# Editing a nanobody against a LysR substrate-binding domain-containing protein

The surface this nanobody covers is a helical patch on a bacterial LysR substrate-binding domain-containing protein, where hydrophobic side chains lie among amides and charged groups. All structures and effects on binding here are computed estimates, untested by experiment.

Target sequence: MIKAEFGMIDEIDPKKDYSAYEPQNYHCIAIDDDLYLNAWWPKLLLMQTYFHSLDHPSQALARHGVTLIPPRSLPAFQEIVLSDRRINQDDQLVDLALKIQAAIDNQKFMIHYGV

Starting nanobody: QVQLVEYGGGSVQAGGYLRLSCVASGSISSFFRVGWYRQAPGKERELVASIRNDGSIYYADSVKGRFTISRDNAKNTVYLQMNSLKPEDTAVYYCAALSVGGTIKRYWGQGTQVTVSS

Numbering is sequential along each chain, with no antibody scheme. At the start, the binder's CDR1 and CDR2 loops gather around target I87, N88 and Q89, while CDR3 lies along the stretch from target V94 to D105. Each step edits the baseline, the best binder so far.

## Step 1: L98H

Problem: How is L98H in CDR3 predicted to change binding?

Solution: It erodes binding severely. The binder's leucine rests against target V94, and with histidine no reliable pose emerges. A polar ring probably suits this hydrophobic spot poorly. The baseline stays.

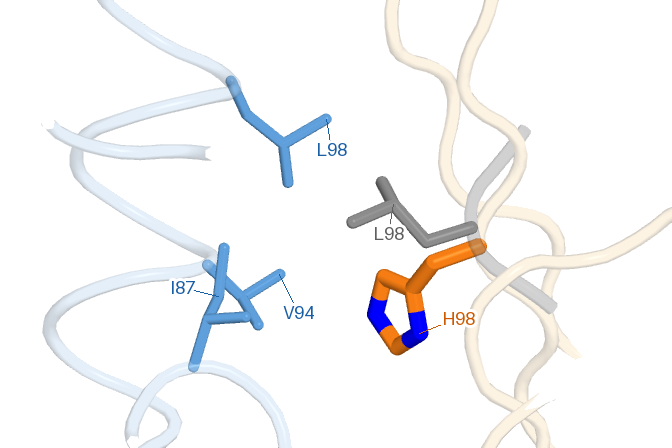
L98H near target I87, V94 and L98, with the old side chain gray, the new one orange and target residues blue. Each close-up shows one of several predicted models, with close polar atoms joined by dashes; the text follows the consensus of the predictions, so the two can differ.

## Step 2: S56N and S99L

Problem: Are S56N in CDR2 and S99L in CDR3 predicted to strengthen or weaken binding?

Solution: They are predicted to strengthen it, and both enter the baseline. Binder N56 keeps the backbone hydrogen bond to target N88 and adds another through its amide. Position 99 makes no lasting contact with either side chain. The extra bond is a plausible cause, but the edits are not tested separately.

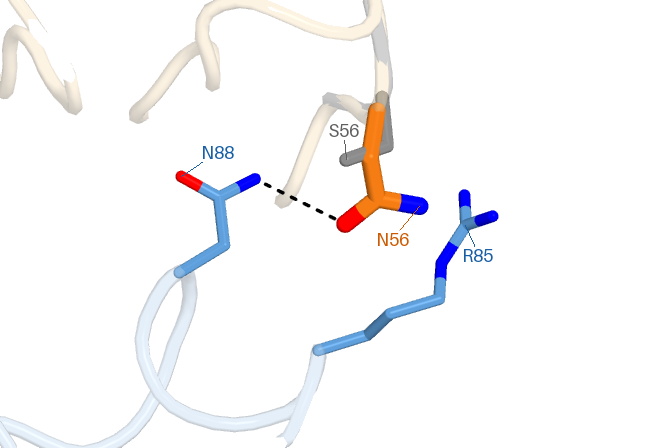
S56N beside target R85 and N88.

## Step 3: S50V and T103R

Problem: Would S50V in CDR2 with T103R in CDR3 bind better or worse than the baseline?

Solution: Far worse, by prediction, so both are dropped. Valine has no hydroxyl to maintain serine's hydrogen bonds to target N88, and binder N56 also loses its backbone bond there. Arginine trades threonine's hydrogen bonds to target Q101 and D105 for a salt bridge with D105. Either edit could be responsible.

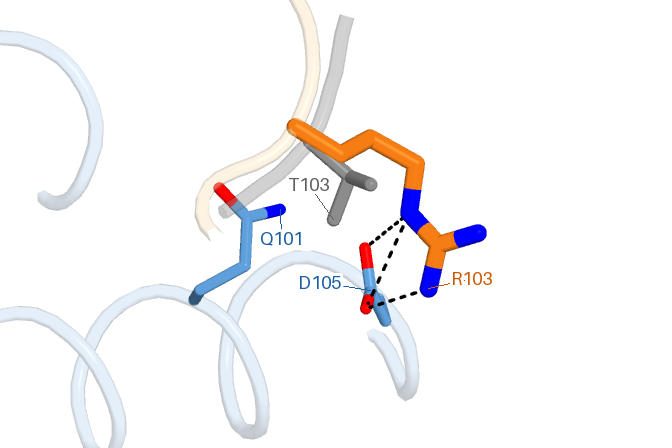
T103R beside target Q101 and D105.

## Step 4: I51D

Problem: What is I51D in CDR2 expected to do to binding?

Solution: It leaves predicted binding about as is. Both side chains only graze target N88, which may explain the tolerance for a charge. Binder R52 gains contacts with target L82 and I87 to no clear benefit, and the baseline stays.

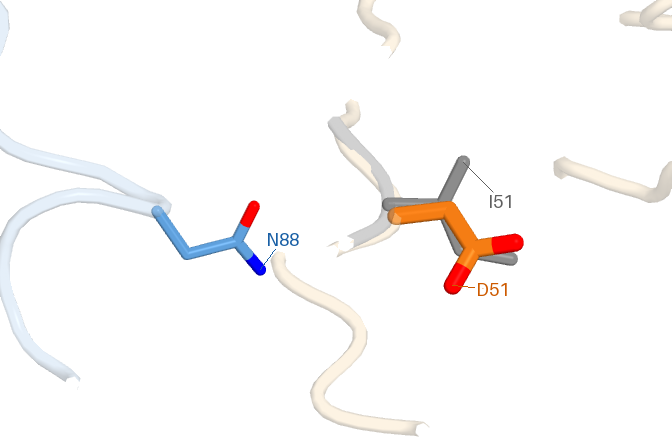
I51D near target N88.

## Step 5: T103Y

Problem: Is T103Y predicted to strengthen or weaken binding?

Solution: It is predicted to weaken it greatly and is discarded. Threonine hydrogen-bonds to target Q101 and D105, whereas tyrosine hardly reaches Q101. Binder F32 also loses contact with target L82. The bulky, rigid ring may fit badly against this polar stretch of helix.

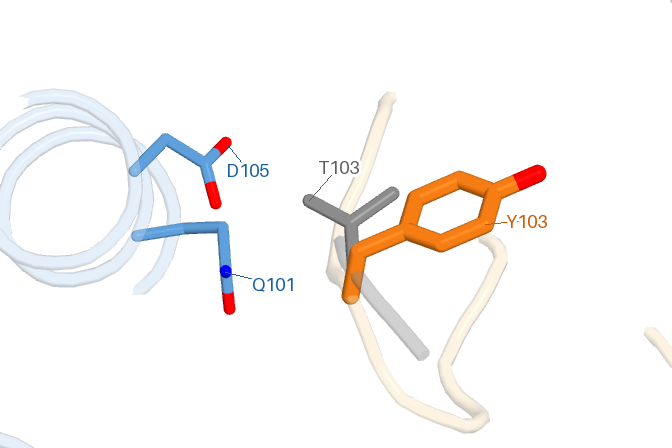
T103Y near target Q101 and D105.

## Step 6: R52L

Problem: Would R52L in CDR2 bind better or worse than the baseline?

Solution: Better, in the model, and it joins the baseline. The arginine lies against target R85 and N88, while leucine nestles against I87 and N88. The likely benefit is that a positive charge next to R85 gives way to a side chain suited to hydrophobic I87.

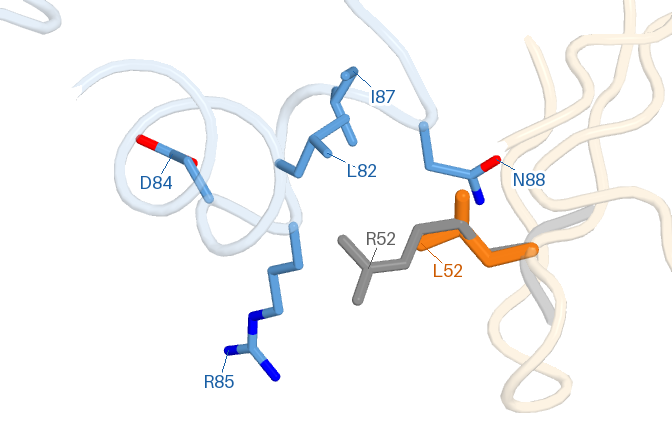
R52L among target L82, D84, R85, I87 and N88.

## Step 7: L52R and K105R

Problem: How do L52R and the CDR3 edit K105R change predicted binding?

Solution: They erode it, and neither is kept. Binder R52 hydrogen-bonds to the backbone of target D84 but again sits against R85. Binder K105 only brushes target L98, whereas R105 forms a salt bridge with target D105. The new bonds apparently fail to offset the return of like charges side by side.

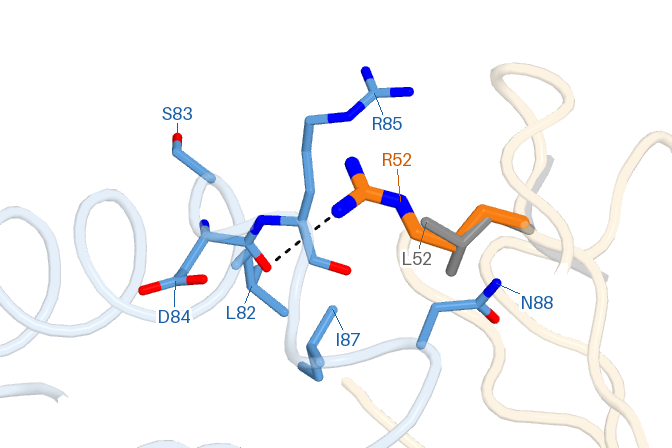
L52R among target L82, S83, D84, R85, I87 and N88.

## Step 8: F32D and L52F

Problem: Are F32D in CDR1 and L52F predicted to strengthen or weaken binding?

Solution: They are predicted to weaken it sharply, so the baseline stands. Binder F32 covers target L82 and I87, while aspartate makes no stable contact. Binder F52 touches target N88 but not I87, and binder R33 loses its hold on I87 and V94. Uncovering the hydrophobic patch probably hurts, though the blame cannot be divided between the edits.

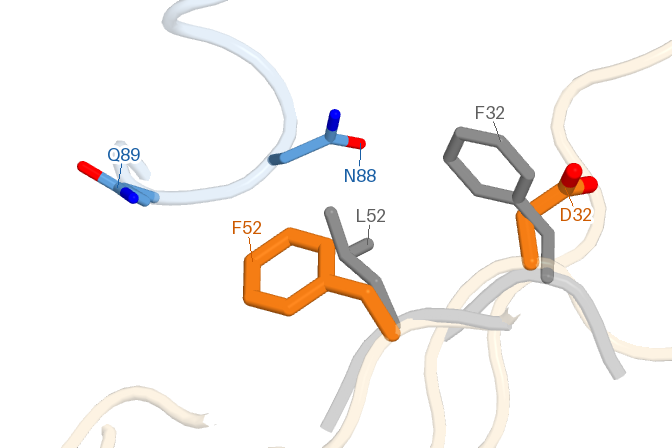
L52F and F32D with target N88 and Q89, the old binder overlaid on the new pose.

## Step 9: K105R

Problem: Would K105R alone bind better or worse than the baseline?

Solution: Neither; predicted binding is about the same, and lysine stays. Both residues merely skim target L98, and the salt bridge of step 7 does not appear. This points to L52R as the cause of that earlier decline.

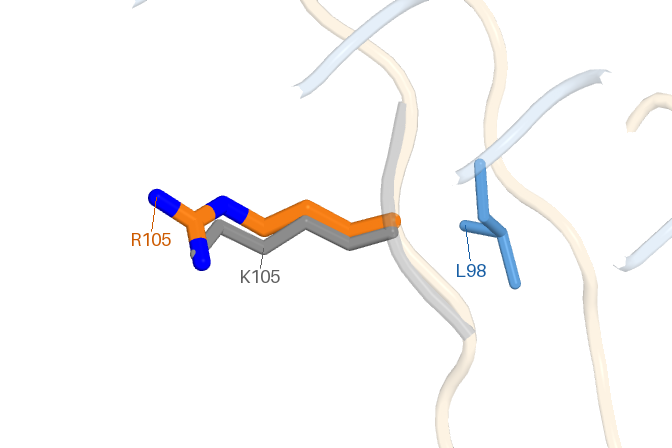
K105R near target L98.

## Step 10: S50T and T103N

Problem: What are S50T and T103N expected to do to binding?

Solution: They erode predicted binding and are set aside. Binder T50 preserves serine's hydrogen bonds to target N88. Binder N103 still touches target Q101 but lacks threonine's bond to D105, and binder R33 and R106 both slip off target V94. These losses may matter, but cannot be assigned to one edit.

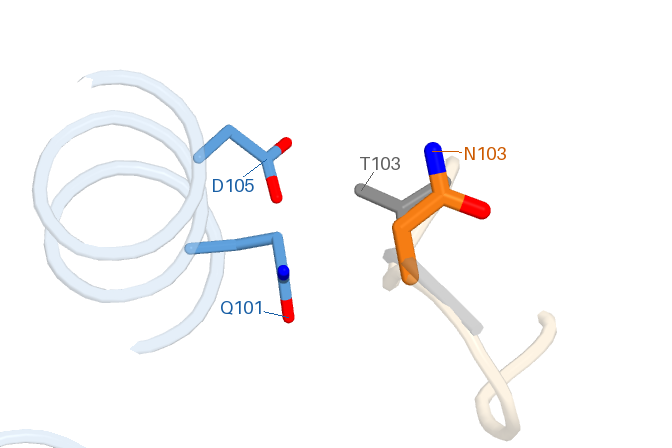
T103N beside target Q101 and D105.

## Step 11: I104V

Problem: Is I104V in CDR3 predicted to strengthen or weaken binding?

Solution: It is predicted to strengthen it and becomes part of the baseline. Isoleucine touches target Q78, L82 and Q101, while the smaller valine touches only Q101. Binder T103 also loses its bond to target D105. The contacts do not explain the gain.

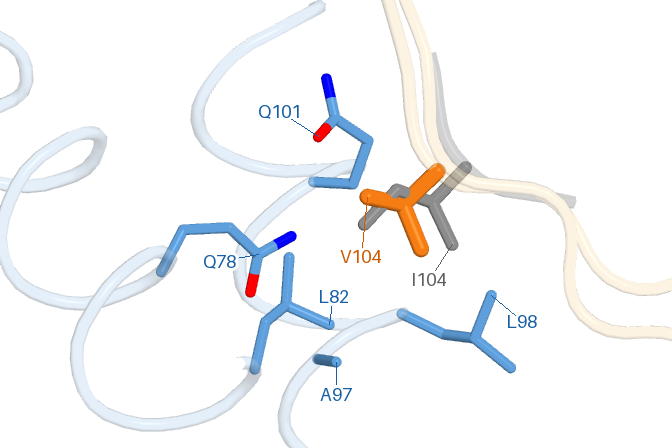
I104V among target Q78, L82, A97, L98 and Q101.

## Step 12: L52R and Y58L

Problem: Would L52R with Y58L, both in CDR2, bind better or worse than the baseline?

Solution: Much worse, by prediction, and both are dropped. In this baseline, binder L52 lies against target R85 and N88. Arginine bonds to the backbone of R85 but brings its own charge close, and the salt bridge from binder D54 to R85 disappears. Binder L58 touches target Q89, as tyrosine does. Repulsion fits the earlier steps, although Y58L may contribute.

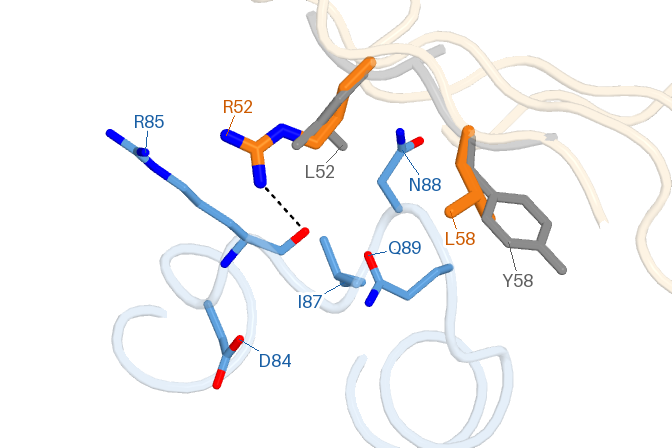
L52R and Y58L with target D84, R85, I87, N88 and Q89.

## Step 13: T103R

Problem: How does T103R alone change predicted binding?

Solution: It leaves it much as is, so threonine stays. A hydrogen bond to target Q101 gives way to packing there and a salt bridge with D105, apparently an even trade. This makes S50V the likelier culprit in step 3, though the baseline has since changed.

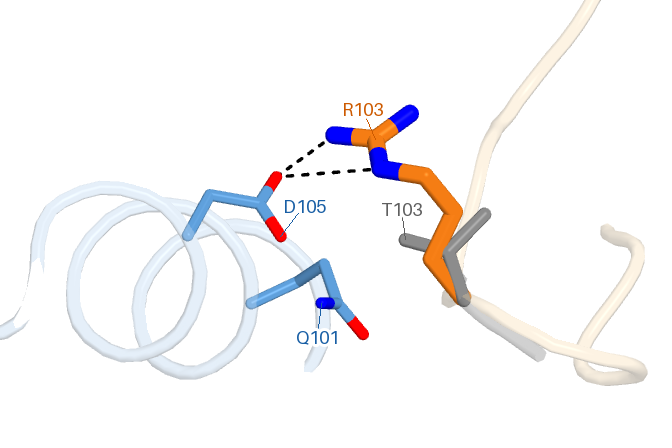
T103R next to target Q101 and D105.

## Step 14: I57T

Problem: Is I57T in CDR2 predicted to strengthen or weaken binding?

Solution: Neither; predicted binding holds about level, and the edit is not adopted. Both residues make only glancing contact with target N88. Binder L52 loses its backbone bond to N88 at no evident cost.

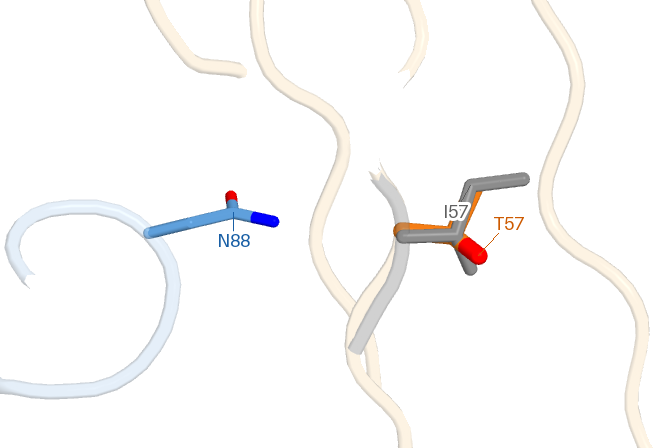
I57T near target N88.

## Step 15: I57P and L98H

Problem: Would I57P with L98H bind better or worse than the baseline?

Solution: Far worse, in the model, so neither is kept. Binder L98 touches target V94 and L98, but histidine retains only V94. Proline, like isoleucine, scarcely meets target N88, yet binder L52 and N56 each lose a hydrogen bond to it. Step 1 suggests histidine could suffice for the decline, and proline may also distort CDR2.

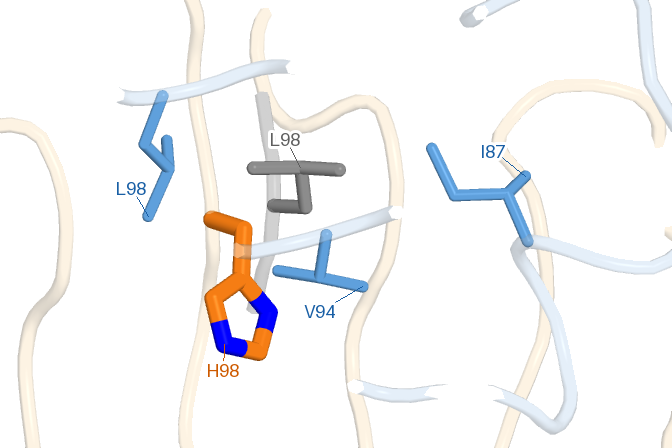
L98H near target I87, V94 and L98.

## Step 16: R33M

Problem: What is R33M in CDR1 expected to do to binding?

Solution: It erodes predicted binding, and arginine stays. Binder R33 hydrogen-bonds to the backbones of target I87 and N88, touches V94 and forms a salt bridge with D91. Methionine only leans on N88. Binder R106 picks up a salt bridge with D91, which apparently cannot replace the lost network.

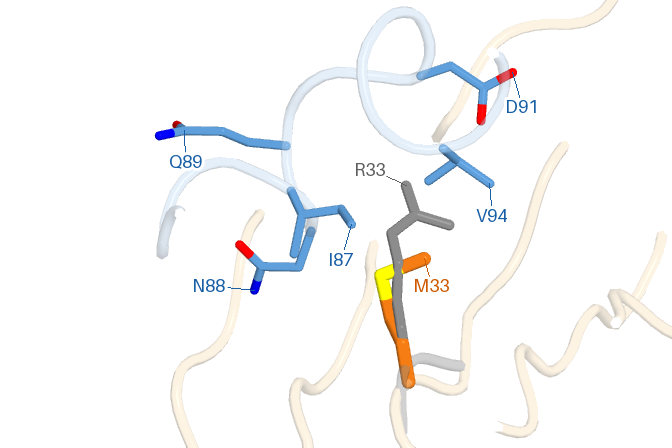
R33M among target I87, N88, Q89, D91 and V94.

## What this target wants from a binder

The best design carries R52L, S56N, S99L and I104V. It has a confidently modelled interface and is predicted to bind far better than the start.

Final nanobody: QVQLVEYGGGSVQAGGYLRLSCVASGSISSFFRVGWYRQAPGKERELVASILNDGNIYYADSVKGRFTISRDNAKNTVYLQMNSLKPEDTAVYYCAALLVGGTVKRYWGQGTQVTVSS

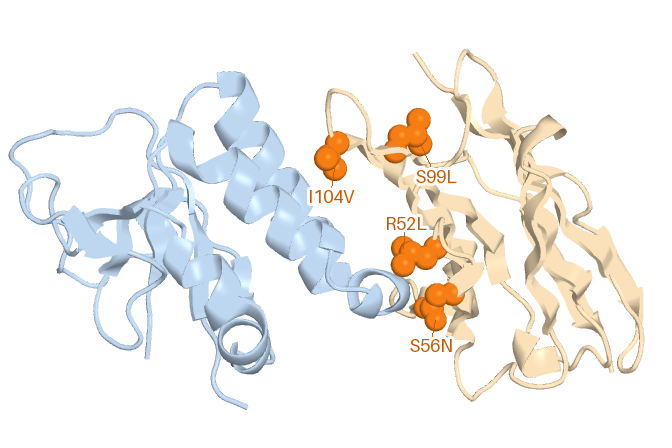
The final complex, with the target pale blue, the binder pale orange and the changed side chains as orange spheres.

The predictions favor a polar network around target N88 and D91. Arginine at binder position 33 reaches both, a small hydroxyl at 50 and an amide at 56 bond to N88, and binder Y37 bonds to D91. Beside target R85, they favor uncharged leucine at binder position 52, with binder D54 supplying the opposite charge.

They also favor hydrophobic cover, with binder F32 over target L82 and I87, and binder L98 over target V94 and L98. Nearby, binder R106 pairs with target D95. Facing target Q101, threonine or arginine serves at binder position 103, and valine is preferred to isoleucine at 104. The substitutions tried alone at binder positions 51, 57 and 105 make little difference.

In the binder, the predictions argue against arginine at 52, histidine at 98, tyrosine at 103 and methionine at 33. With less certainty, because these edits come only in pairs, they also discourage valine at 50 and aspartate at 32.